Reading a nanobody interface through its mutations

The target is the TonB-dependent receptor plug domain-containing protein of Portibacter lacus, possibly a single domain of it: MNPEPSVDLVGHLRKFSGVRINGQGRSAQVFIRSQNKGESKVAFFVDGKQMYSFADTYVLVSGTKLEYIEVLKDPGDVAFYGVRGSEGVINIKTR

The starting binder is a 124-residue nanobody: QVKLEESGGGSVQTGGSLRLTCAASGRTSGLHRMGWFRQAPGKEREFVSGILWDSGITGYADSVKGRFTISRDNAKNTVDLQMNSLKPEDTAIYYCAAKVRVRPTVPGEFPSYWGQGTQVTVSS

Predicted structure:
Amino acid sequence: MNPEPSVDLVGHLRKFSGVRINGQGRSAQVFIRSQNKGESKVAFFVDGKQMYSFADTYVLVSGTKLEYIEVLKDPGDVAFYGVRGSEGVINIKTR
Amino acid sequence: QVKLEESGGGSVQTGGSLRLTCAASGRTSGLHRMGWFRQAPGKEREFVSGILWDSGITGYADSVKGRFTISRDNAKNTVDLQMNSLKPEDTAIYYCAAKVRVRPTVPGEFPSYWGQGTQVTVSS
């Protein structure tokens, strides 16, 4: 019997209306609000720890089961993460 | 399904202190974060402080950092906001707010619930 296909992290993130993604897989660039000007400035957290890059986030999440994903952009939502100057936070909880 | 009830508001002179409490009741098993917003007359509602329910990590608006402290009691489903060194600019209605996870699906859903508000007045 065949295993069900799984949706990768990029596939999950494309479902959020405020998120734009260029490319695919671990090399994708993820944006919140901005029009792809230069480097992505989105901060990624997995289980409370800030990730160095989207690529590291992608690889880490590929080995886990997801509990939820939050896309956070308002000041009251991002205040918990200490990420001054970011375009927003993508917070990931694994199981 | 979640009810939030604020207490502890009142009037105080500049430099004084107040402690606000918010109690959550009802279907609280999905509490995700709780905190406080405030609204002064003629202004937009603004974030004051909050706490992530599971981790206890806190967040503050820049205007209140160093003066306000948020804490939680997981057993009672309450948050407290200790407000020190109060200024007239802190005068506002303070609203408790919570985000509560309603389903274990990906991506998650986190509807917001609000209290009725409690008045804080800081006189010169």

The site includes a target strand carrying E67, Y68, I69 and E70, a helical patch from G76 to Y81, and a patch around H12 and F16. Binder H32, R101 and F110 meet the strand, R33 forms salt bridges with target E70 and D77, F47 and L52 lie against the helical patch, and V106 and P107 reach target H12 and F16, respectively. Numbering runs sequentially along each chain, without an antibody scheme. All structures and outcomes here are computed, and no experiment backs them.

Is L52E+I57R expected to increase the affinity of the binder for the target?

Prediction: Yes, an increase is expected. In CDR2, E52 keeps the leucine's contact with target F80 and adds a hydrogen bond to Y81. Where I57 only grazed F80, the longer R57 lies against F80 and Y81 and hydrogen-bonds to the backbone of target G48. Binder R33 trades its D77 salt bridge for a hydrogen bond to Y81, and framework F37 and F47 gain packing. Side chains that both pack and hydrogen-bond seem to suit this patch, though neither mutation can take the credit alone. This mutant becomes the working design.

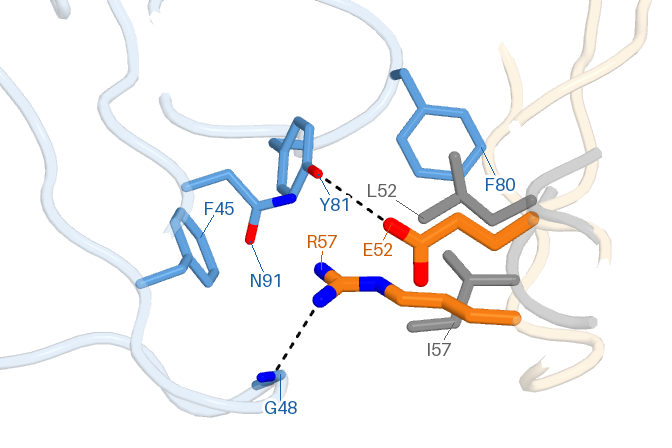
L52E+I57R near target G48, F80 and Y81, with old side chains gray, new ones orange and target residues blue. Throughout, dashed lines are the polar contacts of just the one model drawn; only those that persist from model to model count as bonds in the text.

Is P107I a gain or a loss for binding, in your view?

Prediction: Seemingly a gain. In CDR3, proline touches target K15 and F16; isoleucine keeps both and also reaches H12. Its branched, nonpolar side chain probably covers this patch more fully. P107I is carried forward.

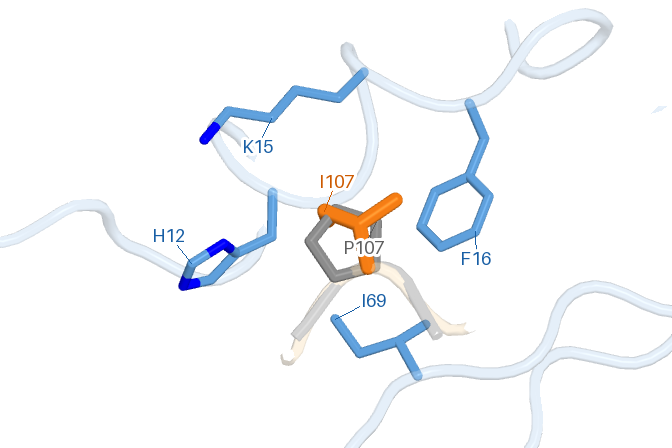
P107I beside target H12, K15, F16 and I69.

Is H32F+V106L deleterious to binding?

Prediction: Yes, it appears deleterious. In CDR1, F32 still rests on target Y68 and E70 but cannot make histidine's hydrogen bond to E70. L106 keeps valine's contacts and adds Y68, while binder I107 loses target K15 and binder G108 loses a backbone hydrogen bond to target I69. The missing polar group or a displaced CDR3 could be responsible. Neither mutation is kept.

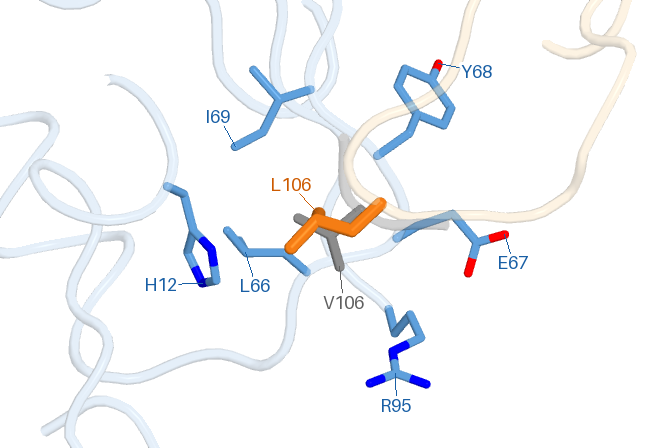
V106L among target H12, L66, Y68 and I69.

Would G50Y+F110S make the binder better?

Prediction: Probably not; it looks far worse. The mutant cannot be placed reliably on the target. Binder G50 sits just within reach of target F80, where tyrosine may not fit, and serine removes the ring that F110 lays against target Y68 and E70. Either could hurt, and both are dropped.

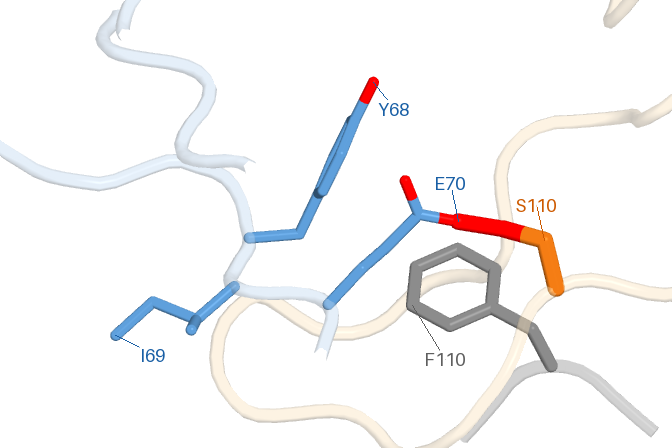
F110S with target Y68, I69 and E70.

Any binding penalty from T105S?

Prediction: None is expected, and no bonus either. Both side chains merely brush target E67 and Y68, so threonine's extra methyl seems to matter little. The working design keeps T105.

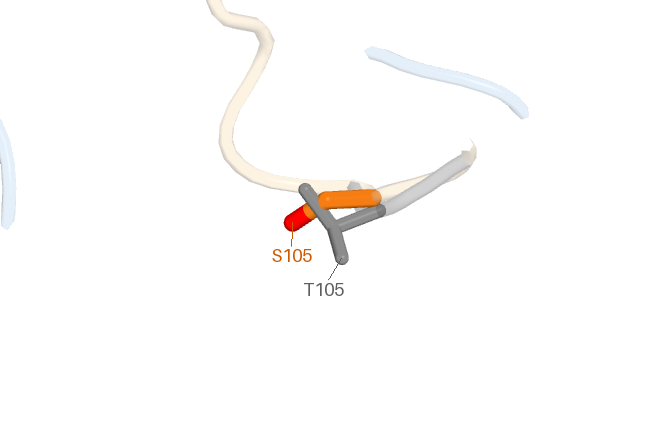
T105S, with no target residue near enough to draw.

What is the expected affinity change for R33L?

Prediction: A large decrease. Binder R33 forms a salt bridge with target E70, hydrogen-bonds to Y81 and leans on F80. Leucine preserves only the F80 contact, suggesting that this position needs arginine's charged tip as well as its hydrocarbon stem. R33 stays.

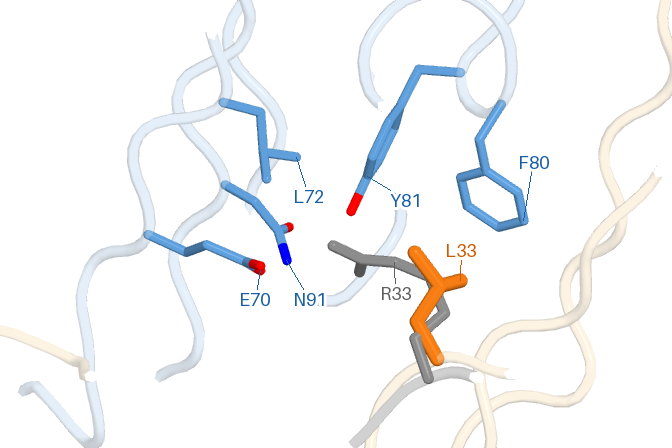
R33L facing target E70, L72, F80 and Y81.

Is G59A expected to increase affinity?

Prediction: No; no real change is expected. The new methyl turns a glancing contact with target F80 into packing, but binder R57 loses its hydrogen bond to target G48, and binder H32 its packing against E70. These shifts may cancel, and G59 is retained.

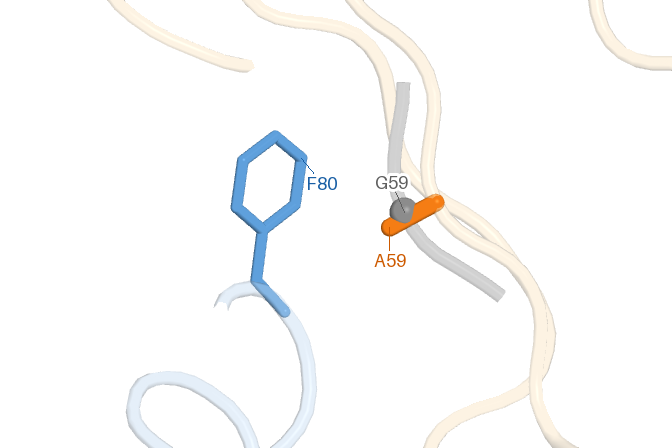
G59A next to target F80.

Would you call E52W a gain or a loss for binding?

Prediction: Seemingly a loss. In the current model, E52 only skims target F80, Y81 and N91, whereas tryptophan presses against F80 and Y81. However, binder R33 loses its hydrogen bond to Y81, even as it regains target D77, and binder R57 comes off F80. The bulky ring may win its contacts at its neighbours' expense. E52 stays.

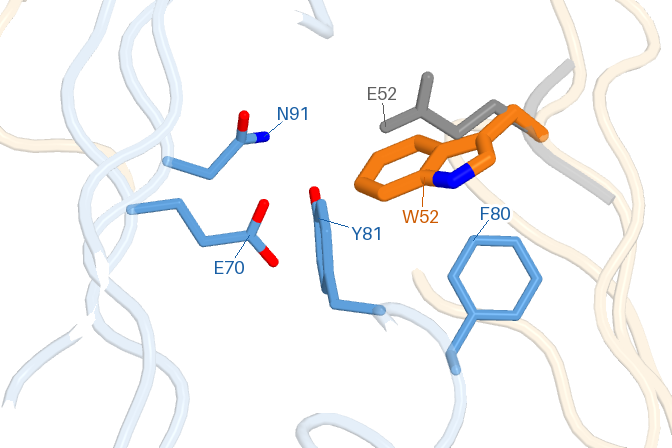
E52W near target E70, F80, Y81 and N91.

Is R57K+F110R deleterious to binding?

Prediction: Yes, it appears severely deleterious. No dependable bound arrangement emerges, so the new contacts are unknown. Lysine keeps the charge at 57 but lacks arginine's flat, hydrogen-bonding end, while R110 puts a flexible, charged chain where a ring met target Y68. Their effects cannot be separated, and neither is kept.

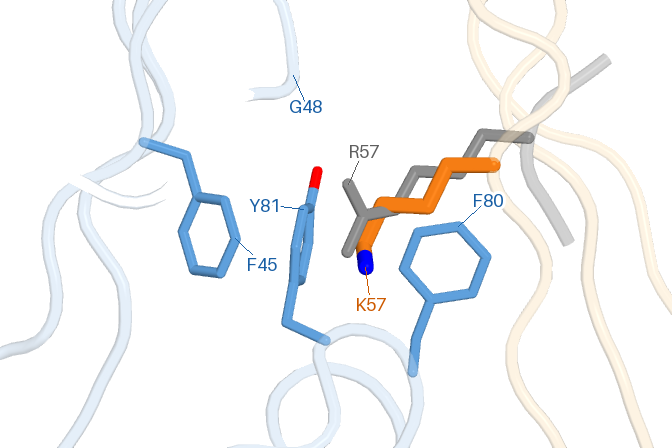
R57K with target F45, G48, F80 and Y81.

Would G50T make the binder better?

Prediction: Probably not; it looks much worse. Threonine packs against target F80, which glycine hardly reached, but binder R33 and F47 both lose their contact with that ring. Glycine probably leaves the room F80 needs to settle against them, and it stays.

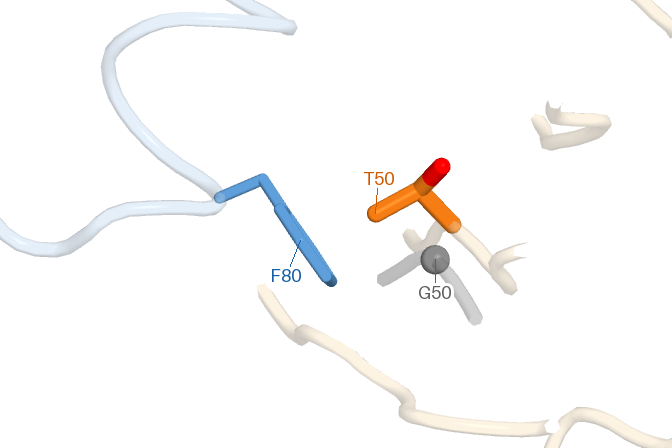
G50T beside target F80.

Any binding penalty from F110L?

Prediction: Yes, a penalty is expected. Leucine still touches target E70 but loses Y68. Elsewhere in CDR3, R101 loses its hydrogen bond to the target's E67 backbone and V106 leaves target H12, although G108 gains a backbone bond to target V71. Hydrophobicity alone seems a poor substitute for a ring against Y68. F110 is retained.

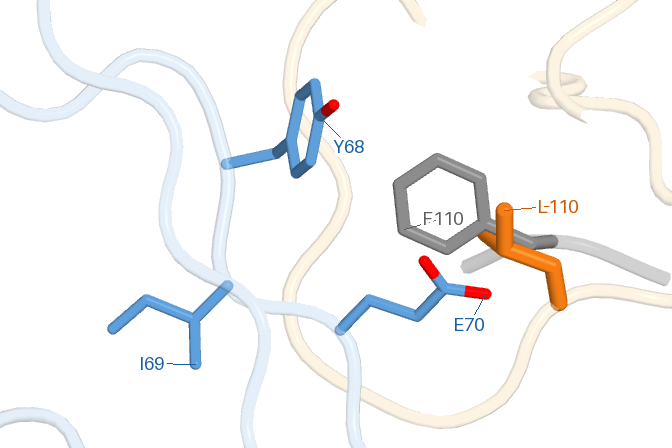
F110L alongside target Y68, I69 and E70.

What affinity change is expected for I107M+F110P?

Prediction: A large decrease. M107 leaves isoleucine's place on target H12, K15 and F16 for Y68 and I69, while P110 keeps E70 but loses Y68. Binder E52 gains a hydrogen bond to target N91 but sits close to the like-charged E70. Proline's constrained backbone may reshape CDR3, though methionine could contribute. Both are discarded.

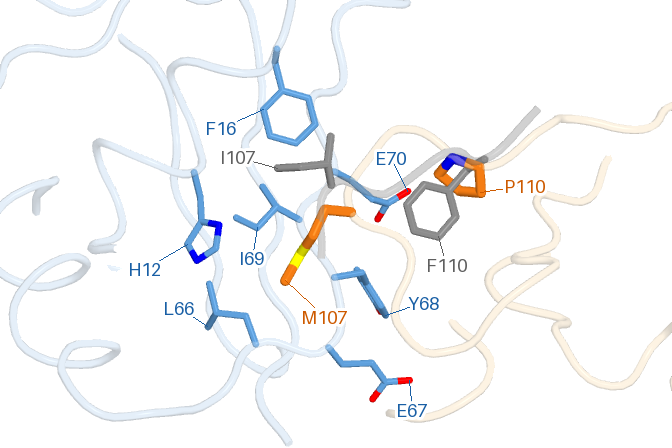
I107M+F110P with target H12, F16, Y68, I69 and E70.

Is H32Q expected to increase affinity?

Prediction: No; a large decrease is expected. Glutamine touches target Y68 and hydrogen-bonds to it, but gives up histidine's packing and hydrogen bond with E70. Binder R101 and V106 also lose packing against target E67 and L66, respectively. As with H32F, the bond to E70 is gone, which suggests that it matters. H32 stays.

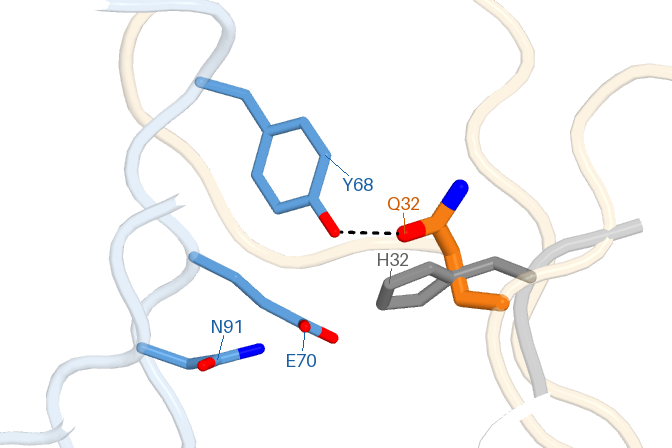
H32Q near target Y68, E70 and N91.

Is F110D a gain or a loss for binding, would you say?

Prediction: Seemingly a heavy loss. The model settles on no trustworthy complex. Aspartate removes the ring that met target Y68 and would bring a negative charge near E70, plausibly adding repulsion to lost packing. The working design is unchanged.

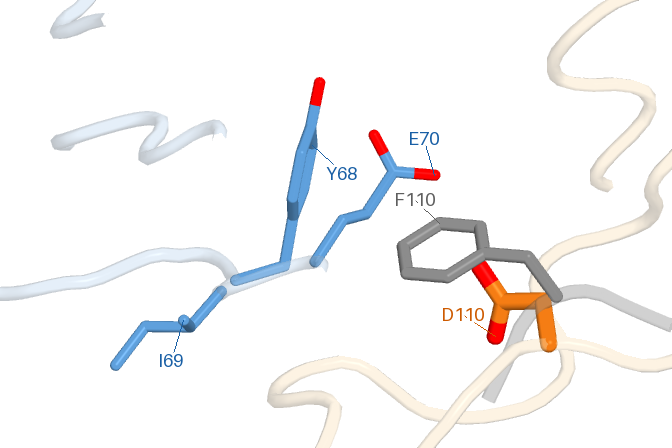
F110D with target Y68, I69 and E70.

Is S55D deleterious to binding?

Prediction: No; it appears advantageous. Neither serine nor aspartate at this CDR2 position makes a lasting contact with the target, and binder R57 loses its hydrogen bond to target G48 and its packing against F80. The contacts do not explain the gain. S55D joins the working design.

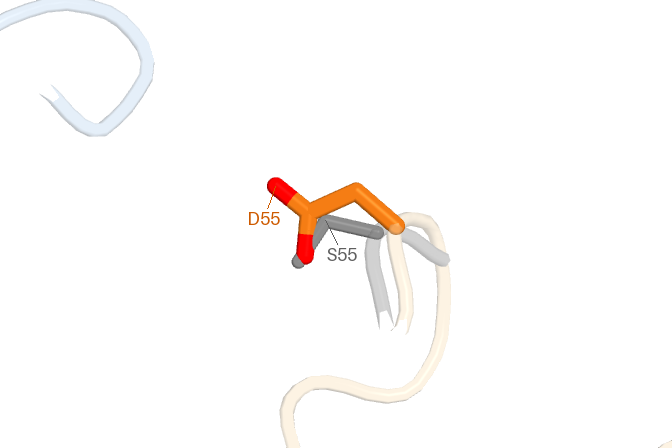
S55D, with no target residue close enough to show.

Would G50L+F110N make the binder better?

Prediction: Probably not; it looks far worse. L50 presses against target F80, while N110 abandons Y68 and E70 and only grazes D74. Binder K99 gains a salt bridge to E70, but binder R101 and V106 lose packing along the target strand. Crowding at 50 and the missing ring at 110 may both count. Neither mutation is kept.

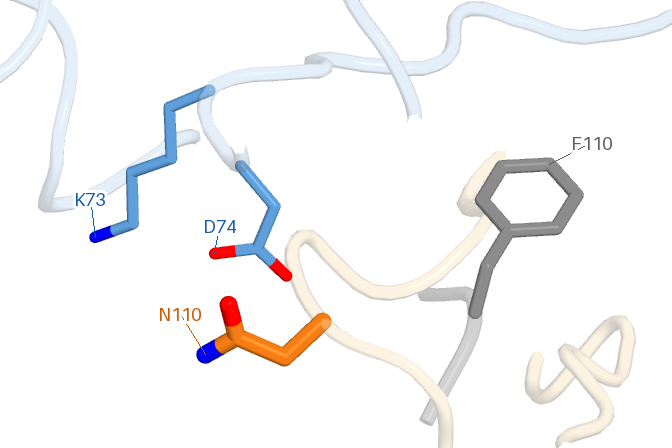
F110N near target K73 and D74, with the old binder laid onto the new pose.

Any binding penalty from E52K+V106T?

Prediction: Yes, a steep penalty is expected. K52 still touches target F80 but lacks the hydrogen bond to Y81 that E52 makes in the working design. Binder R33 also loses Y81, and replaces binder K99 as the partner of target D77. T106 hydrogen-bonds through its backbone to target E67 and I69, yet loses valine's packing against H12, L66 and I69. The charge reversal, the added hydroxyl or both may be at fault, and the mutant is set aside.

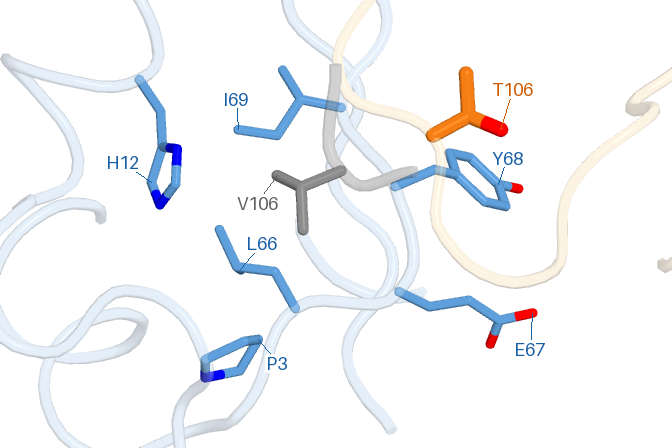
V106T among target H12, L66, E67 and I69.

The best design carries L52E+S55D+I57R+P107I and is predicted to be far better than the start, with a confidently modelled interface: QVKLEESGGGSVQTGGSLRLTCAASGRTSGLHRMGWFRQAPGKEREFVSGIEWDDGRTGYADSVKGRFTISRDNAKNTVDLQMNSLKPEDTAIYYCAAKVRVRPTVIGEFPSYWGQGTQVTVSS

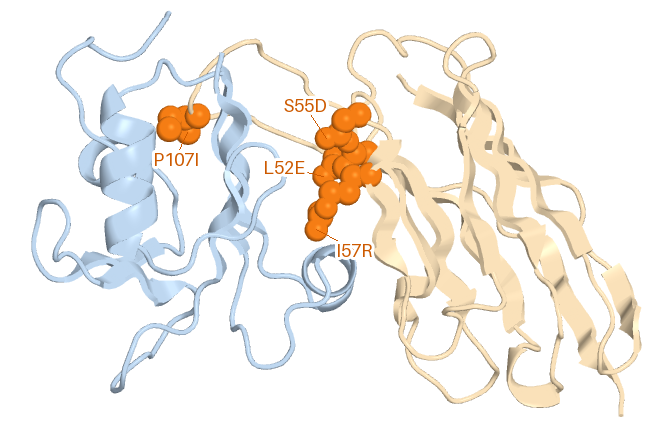
The final complex, with the target pale blue, the binder pale orange and side chains that differ from the start as orange spheres.

Along the target strand, the predictions favor rings against Y68 and polar partners for the glutamates. Binder F110 and H32 supply the rings, H32 and R33 bond to E70, and R101 pairs with E67. Near target H12 and F16, they favor branched, nonpolar side chains, as in binder V106 and I107.

Around target F80 and Y81, they favor side chains that combine packing with polar ends, namely binder R33 and the jointly introduced E52 and R57, with glycine leaving space at 50. Binder F37 and F47 cover target G76, while binder K99 and D62 form salt bridges with target D77 and R84, respectively, though none of these four is tested by mutation. Binder D55 is favored for reasons the contacts leave open.

The predictions argue against removing the ring at binder position 110, adding a side chain at 50, putting tryptophan at 52, or giving up the bonds from 32 and 33 to target E70. On this surface, a new contact seems worth little if it displaces the neighbours' contacts.